A phenylalanine on one of the target's helices lay at the edge of the binding site, covered by the binder's second helix. The target was an SRPBCC family protein from unclassified Chloroflexota, or possibly one domain of it. Nothing described here was made or assayed, and both the structures and their effects on binding are predictions.

Target: MGHLRESFHINAPIDHVWDLGADARRMPEYDANTIEVQDCPDRIDWVGAKYTSVSRVMGRRLTGTNLTTKVDRPRLIEQEMELPGGGHAKITIELAESGGGTDQTMTIDYQLPGGLFAGVAEKLLSGSIERDIRHSNENFKALCEATVPVHA

Starting binder: FNFALPSIVHKLLRQAKKNYKKLKKVIDDDDDDDDDDDDAAKKRATLLLQIAALLYVILVILKNSEPD

This is the structural model for those sequences.
């Protein structure tokens, strides 16, 4: 089982950060590997909210399903993701107000498909996975900061 | 609030290529290496098993994908 935890500061109000994150249809704007989101409600910040993410790799379409399992707006959202072939992830996002901005902590526990072979792959890829997640989070931060109303 | 783990296939493949390069170095190993035949054989076996595991996970993921 793989695990990672990343914290970073976003120079945007917590409600703005939350509202942007809760609009999962915008995920392709900051996650380079997601080409579209399907069957998605207007917001995902309620228990039972579900959507499908689609990625393309090597000429094939890969889908993952996401389910919101816990919400304490604007402080906490948890989601579970199912991967092609039986992999699974639990994603926890925590937000806290900090100095006029927002501190975000993302915690992910994941299990690749493939049983015992998945464990080997997880150990080998942990650094690369963490780096990609950091990159996606940096893009999310940039999107949040670029979309703050100037004279609200 | 999320990320696409489906990019994992590219990572699996890149890691398999990296392990393959390491394997070639161990096989191409010259007389300068310690002559611990057990250690060299274990290292080759470990790299082969890691490559096989990476390729198997790729196959499981792609088997459950759709043509574009």
């Amino acid at each position: 089982m793989g695990h990672l935890r990343e914290s970073f500061h976003i120079n945007a109000p917590i409600d703005h950060v939350w509202d942007l994150g809760a609009d999962a249809r915008r995920m392709p704007e900051y996650d380079a590997n997601t080409i579209e989101v399907q069957d998605c409600p207007d917001r995902i910040d309620w228990v039972g909210a579900k959507y499908t993410s689609v990625s393309r790799v090597m000429g094939r379409r890969l889908t993952g399903t996401n389910l919101t399992t816990k919400v304490d707006r604007p402080r906490l959202i948890e989601q579970e993701m199912e991967l092609p072939g039986g992999g699974h992830a639990k994603i926890t996002i925590e937000l806290a107000e900090s100095g006029g901005g927002t501190d975000q902590t993302m915690t992910i526990d994941y299990q690749l498909p493939g049983g015992l072979f998945a464990g080997v792959a997880e150990k080998l890829l942990s650094g690369s996975i963490e780096r990609d997640i950091r990159h996606s989070n940096e893009n999310f931060k940039a999107l949040c900061e670029a979309t703050v109303p100037v004279h609200a | 609030f999320n990320f696409a783990l489906p990019s994992i296939v590219h990572k699996l493949l890149r890691q398999a290529k990296k392990n393959y390069k390491k394997l070639k170095k161990v096989i191409d190993d010259d007389d300068d290496d310690d002559d611990d035949d057990d250690d060299a054989a274990k290292k080759r076996a470990t790299l082969l098993l890691q490559i096989a595991a990476l390729l198997y996970v790729i196959l499981v993921i792609l088997k459950n994908s759709e043509p574009d």

The binder was a 68-residue minibinder. Its N-terminal loop reached in among the target's largely hydrophobic strand and helix residues, its two helices met the stretch from target F117 to D132, and its C-terminal tail ran beside target R56 to R61. Each mutant was built from, and compared with, the best design so far, called the incumbent. Substituted residues always belong to the binder, and the partners they touch belong to the target.

## Mutant 1: F1P and Q50E

The N-terminal F1 lay among target W18, I77, I93 and F140, with backbone hydrogen bonds to Y30 and Q79, while Q50 in helix 2 touched L124. The modelled interaction got stronger, and this mutant became the incumbent. P1 touched I93 and M106, and E50 stayed on L124. A compact ring may suit the terminus better than a bulky aromatic one, although neither substitution was tried alone.

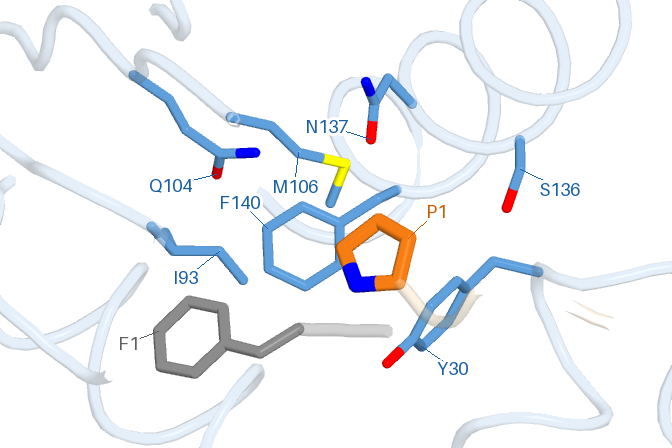
Close-up of F1P near target I93, M106 and F140, with the old side chain gray, the new one orange and target residues blue. Dashes in these pictures mark polar contacts in a single prediction; the text counts only contacts that most of the models share.

## Mutant 2: Q15L and V57L

Q15 in helix 1 rested on target L124 and L125, and binder V57 in helix 2 on F117. The pair was predicted to weaken binding greatly. L15 kept only L124, L57 moved to P113, and binder K11 lost its hydrogen bond to the S128 backbone. The longer leucine at 57 may have shifted the helices on the target.

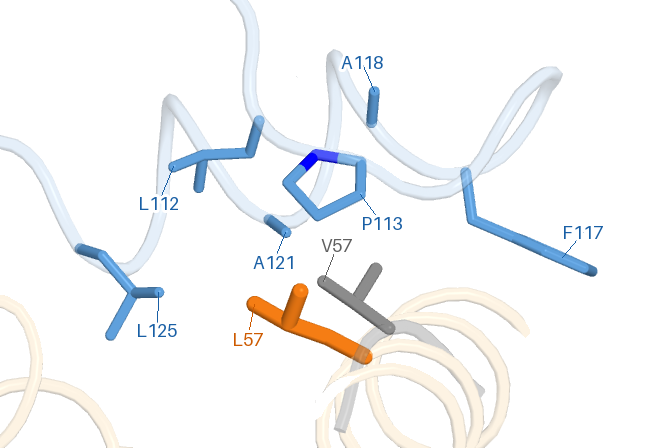
Close-up of V57L with target L112, P113 and F117.

## Mutant 3: N2A, F3L and K11A

In the N-terminal loop, N2 hydrogen-bonded to target Y51, and F3 sat among L83, A89, I108 and Y110. K11 in helix 1 bonded to S128 and formed a salt bridge with D132. Together the substitutions were expected to hurt. A2 only grazed M106 and N137, L3 met M81 and I91, and A11 stayed against S128 and I129 without the bridge. Losing the asparagine's hydrogen bond was one plausible cost.

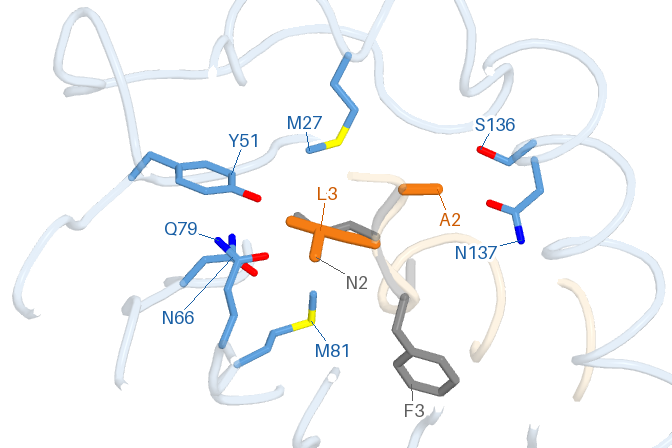
Close-up of F3L and N2A with target M27, Y51, Q79 and M81.

## Mutant 4: N2Q, L12Q and L54M

Besides N2 and its bond to target Y51, this mutant altered a leucine in each helix: L12 on L125, and L54 on A121 and L124. The modelled interaction became much weaker. No reliable pose emerged, so new contacts could not be read. A longer amide at 2 or a polar group against L125 could each have been disruptive.

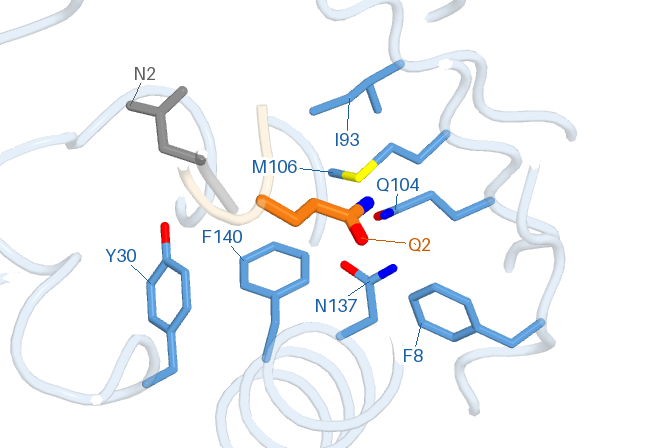
Close-up of N2Q, superimposed on the earlier design's pose, with target Y30, M106 and N137.

## Mutant 5: L5P, P6G and K11A

At the start of helix 1, L5 touched target L83 and P84, and P6 touched S55. K11 still paired with D132. The combination was predicted to strengthen binding and became the incumbent. P5 settled on target L62, T63 and G64, the G6 backbone bonded to S55, and A11 lay against S128 and I129. Proline suits a helix's first turn, and the flexible glycine may have eased the approach to the strand. The lysine's salt bridge was evidently dispensable in this setting.

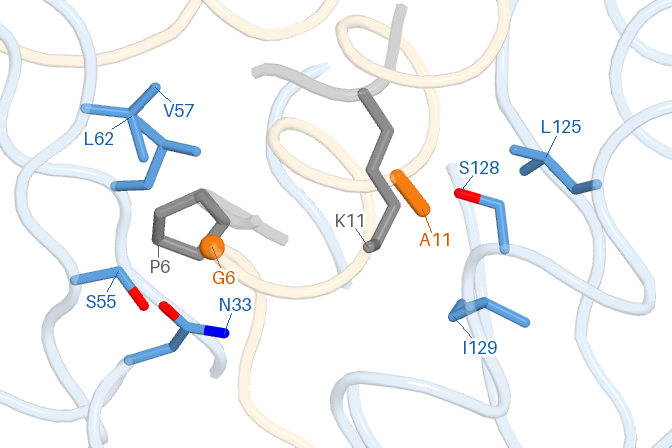
Close-up of K11A and P6G with target S55, S128 and I129.

## Mutant 6: F3Y, E50K and L62A

F3 now occupied a pocket formed by target M81, A89, I91, I108, I129 and I133. E50 touched L124, and binder L62, late in helix 2, lay on M58 and R60. A large loss of binding was predicted. Y3 kept the same neighbors and K50 stayed on L124, but A62 retained only its backbone bond to R60. Placing a hydroxyl in a nonpolar pocket and uncovering M58 could both have contributed.

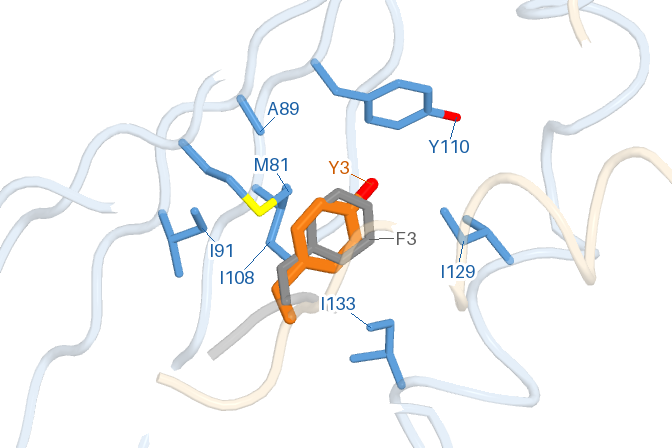
Close-up of F3Y with target M81, I91, I108 and I133.

## Mutant 7: N64I, P67D and D68V

N64 ended helix 2 against target P84 and G85. In the tail, P67 rested on R60, and D68 formed salt bridges with R56 and R61 and a backbone bond with G59. The modelled interaction weakened. I64 kept its neighbors, but neither D67 nor V68 held a lasting contact, and the distant N2 lost its hydrogen bonds. Release of the tail was a likely cause.

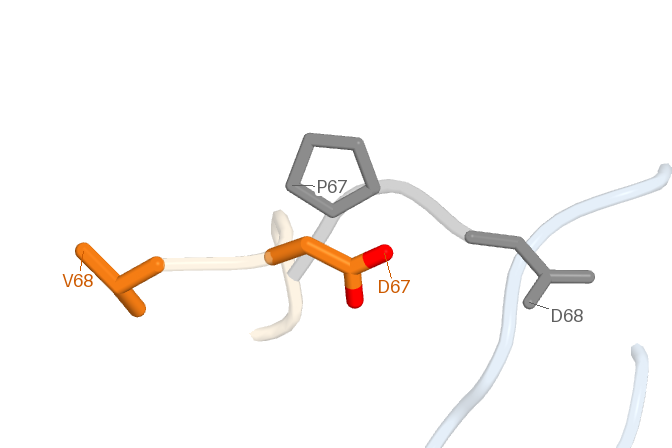
Close-up of D68V and P67D, with the old binder superimposed on the new pose and no target residue near enough to draw.

## Mutant 8: L49F and Y56H

Both positions lay in helix 2, where L49 had no persistent partner and Y56 touched target G114 and F117. Predicted binding was essentially unchanged, and the incumbent stayed. F49 reached F117 and V120, while H56 kept the tyrosine's partners. Either both substitutions were tolerated or their effects cancelled.

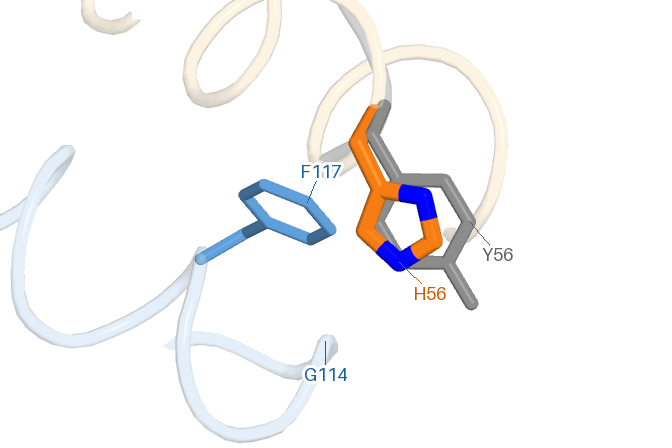
Close-up of Y56H with target G114 and F117.

## Mutant 9: P1Y, R14Q and P67Q

P1 touched target M106 and F140, and P67 touched R60. R14 in helix 1 bonded to S128 and paired with D132, despite the like charge of nearby R131. These substitutions were expected to hurt. Y1 moved to G21, I77 and I93, Q14 scarcely reached S128, and Q67 remained on R60. With K11 already gone, losing the arginine's salt bridge may have mattered, as may the renewed bulk at position 1.

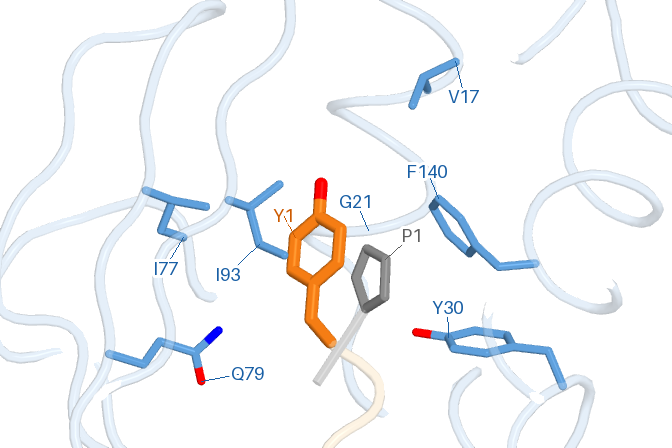
Close-up of P1Y with target G21, I77 and I93.

## Mutant 10: A4M, E50I and N64S

A4 in the N-terminal loop touched target N33, E50 touched L124, and N64 lay on P84 and G85. The modelled interaction was far weaker. M4 extended to T34 and S53, I50 stayed on L124, and S64 bonded to the G85 backbone. Binder N2 lost its bonds to N66 and Q79, perhaps because the methionine displaced the loop.

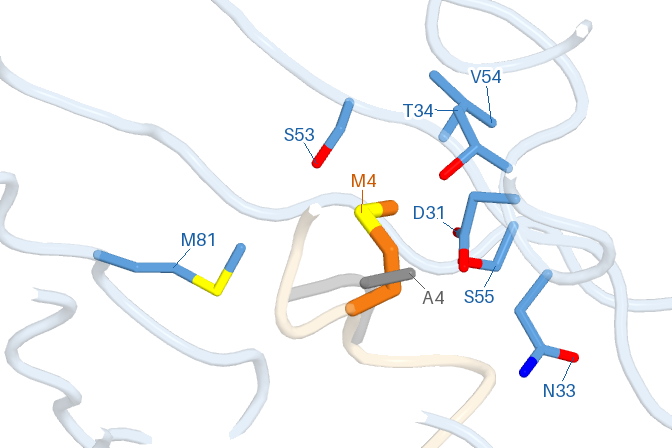
Close-up of A4M with target N33, T34 and S53.

## Mutant 11: L13F, Q15Y and I61T

In helix 1, L13 touched target M58 and Q15 touched L124. I61 in helix 2 lay among target L62, P84 and P113. The set was predicted to weaken binding sharply. F13 kept M58 and Y15 added L125, but T61 held only P84. A smaller, polar residue probably served that hydrophobic patch poorly, although the new aromatic rings could also have been responsible.

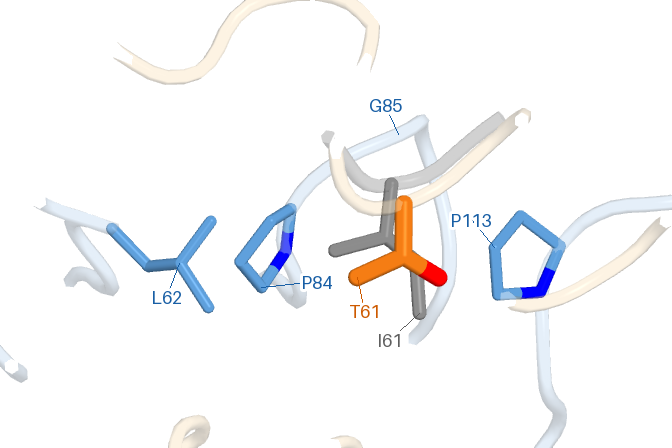
Close-up of I61T with target L62, P84 and P113.

## Mutant 12: A4G and D68T

A4 rested on target N33, and D68 paired with R56 and R61. The modelled interaction was about as strong as before, and the mutant was not carried forward. G4 merely brushed M81. T68 had no salt bridges, but it lay along the arginines, kept the backbone bond to G59 and added another hydrogen bond there. Holding the tail in place may thus have mattered more than its charge.

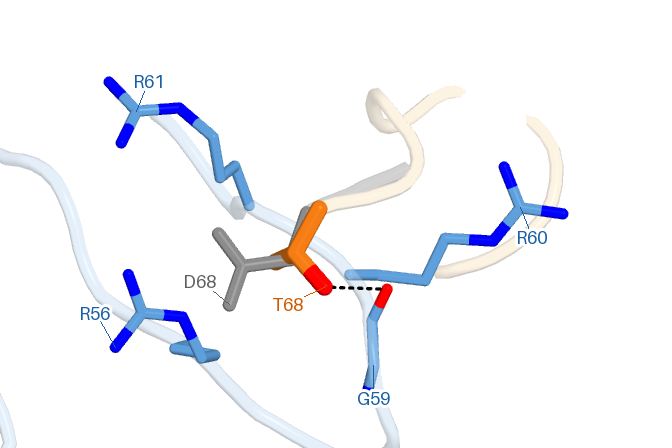
Close-up of D68T with target R56, G59, R60 and R61.

## Mutant 13: L54D, E66M and D68N

L54 lay on target A121 and L124, E66 made a backbone bond with R61, and D68 paired with R56 and R61. Weaker binding was predicted. The tail stayed attached, with M66 keeping the backbone bond and N68 bonding to R56 and G59, but D54 hardly reached A121. A carboxylate facing a nonpolar helix surface was the likeliest liability.

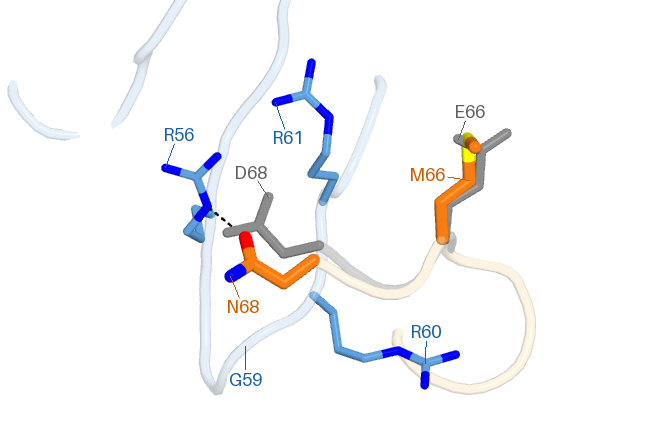
Close-up of D68N and E66M with target R56, G59 and R61.

## Mutant 14: F3Y, I8V and E50S

F3 filled its hydrophobic pocket, I8 in helix 1 touched target L83 and L112, and E50 touched L124. This combination was expected to hurt. Y3 remained in the pocket, meeting Y110 instead of I133, while V8 lost L112 and S50 nearly left L124. The hydroxyl was again a suspect, along with thinner packing from the shortened side chains.

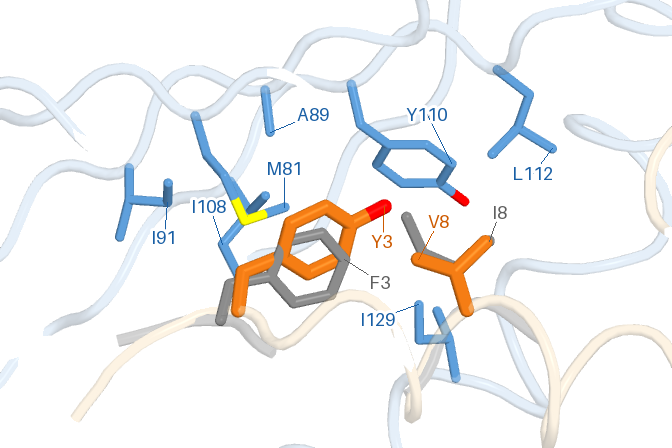
Close-up of F3Y and I8V with target M81, I108, Y110 and L112.

## Mutant 15: I61V and S65A

I61 sat on target L62, P84 and P113, and S65 in the tail bonded to R60 through both side chain and backbone. The modelled interaction got weaker. V61 kept the same partners, A65 retained the backbone bond without the hydroxyl's, and binder P67 slipped off R60. The serine may have helped to secure the tail, and valine may have filled its patch less completely.

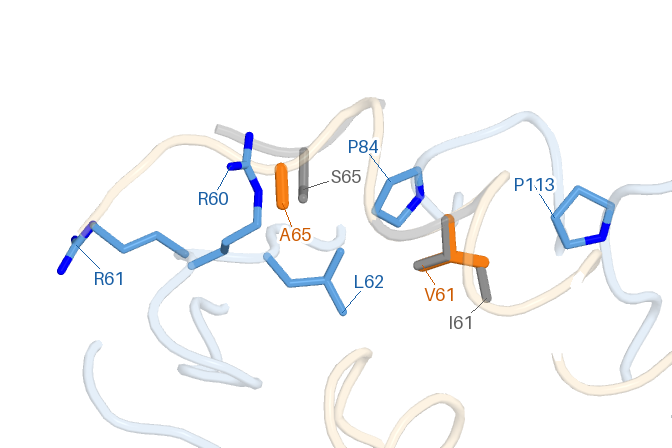
Close-up of I61V and S65A with target R60, L62, P84 and P113.

## Mutant 16: P5F and A53F

P5 lay on target L62, T63 and G64, and A53 in helix 2 faced F117 and V120. The two phenylalanines were predicted to weaken binding severely. F5 reached further, to M81, L83 and P84, and F53 kept the alanine's partners, but binder N2 lost its bonds to N66 and Q79. The added bulk may have crowded surfaces that already fitted closely.

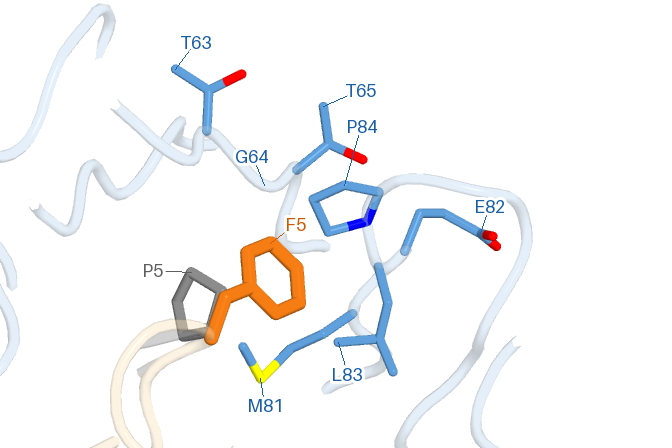
Close-up of P5F with target T63, G64, M81, L83 and P84.

## Mutant 17: F3L, K18R and L49F

F3 sat in its pocket, whereas K18 in helix 1 and L49 in helix 2 had no regular partners. The substitutions were expected to help, and this mutant became the incumbent. L3 kept all the pocket contacts except A89, R18 just reached S128, and F49 covered F117 and V120. Since L49F had appeared in a neutral mutant, leucine's fit in the pocket was a plausible source of the gain, though unproven. With F3L and K11A both now accepted, N2A became the likelier cause of the loss in mutant 3.

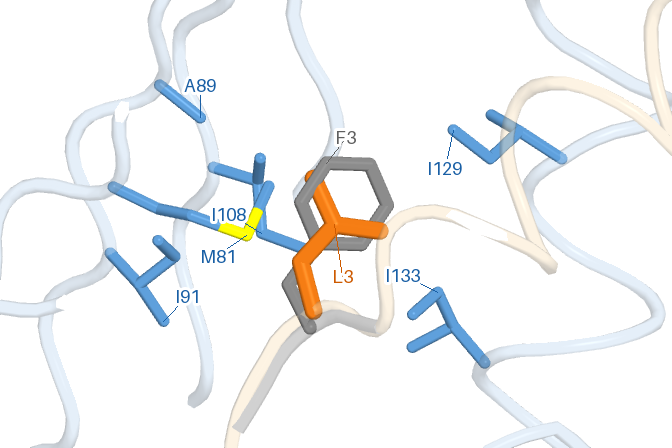
Close-up of F3L with target M81, I91, I108, I129 and I133.

## Mutant 18: A4I, E50D and E66L

A4 touched target N33, E50 touched L124, and the E66 backbone bonded to R61. The modelled interaction weakened. I4 spread onto T34 and S53, D50 and L66 kept their predecessors' contacts, and binder D68 lost its salt bridge to R61. As with methionine, a large side chain at position 4 may have strained the loop.

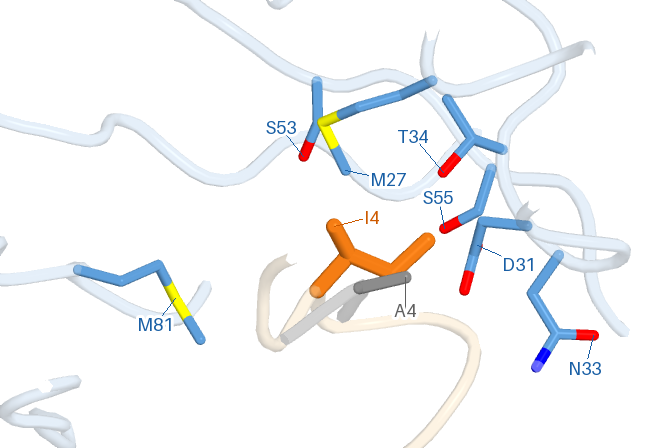
Close-up of A4I with target N33, T34 and S53.

## The resulting design

Mutant 17 was the best design overall, carrying F1P, F3L, L5P, P6G, K11A, K18R, L49F and Q50E. Its interface was modelled with confidence, and it was predicted to bind far more strongly than the starting design.

Final binder: PNLAPGSIVHALLRQAKRNYKKLKKVIDDDDDDDDDDDDAAKKRATLLFEIAALLYVILVILKNSEPD

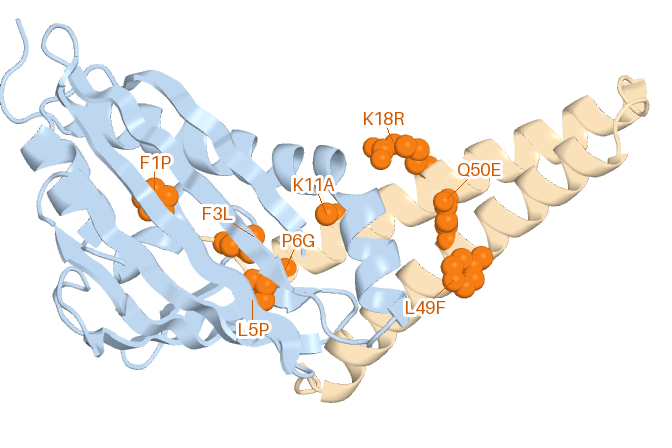
The final complex, with the target pale blue, the binder pale orange and side chains that differ from the start as orange spheres.

## What the target wanted

Because substitutions always came in groups, preferences at single positions remained inferences. The predictions favored a compact N-terminus: proline at 1, an asparagine at 2 bonding to target Y51, N66 and Q79, and leucine at 3 in the pocket lined by M81, I91 and I108. A small residue at 4 and a proline and glycine at 5 and 6 completed it. Tyrosine at 3 and bulk at 4 or 5 appeared only in mutants predicted to bind more weakly.

Along the helices, the predictions favored nonpolar residues at 12, 49, 53, 54 and 57 against target F117 to L125, without enlarging 53 or 57 or placing a charge at 54. They also favored isoleucine at 61, leucine at 62, alanine at 11, and an arginine at 14 to pair with target D132. Every replacement of glutamate at 50 came with weaker predicted binding, for reasons its contacts did not explain. In the tail, the favored arrangement kept serine at 65 and a backbone hydrogen-bonded along target G59 to R61, ending in aspartate or threonine. Substitutions that release this tail or disturb the binder's N2 were the ones to treat with particular caution.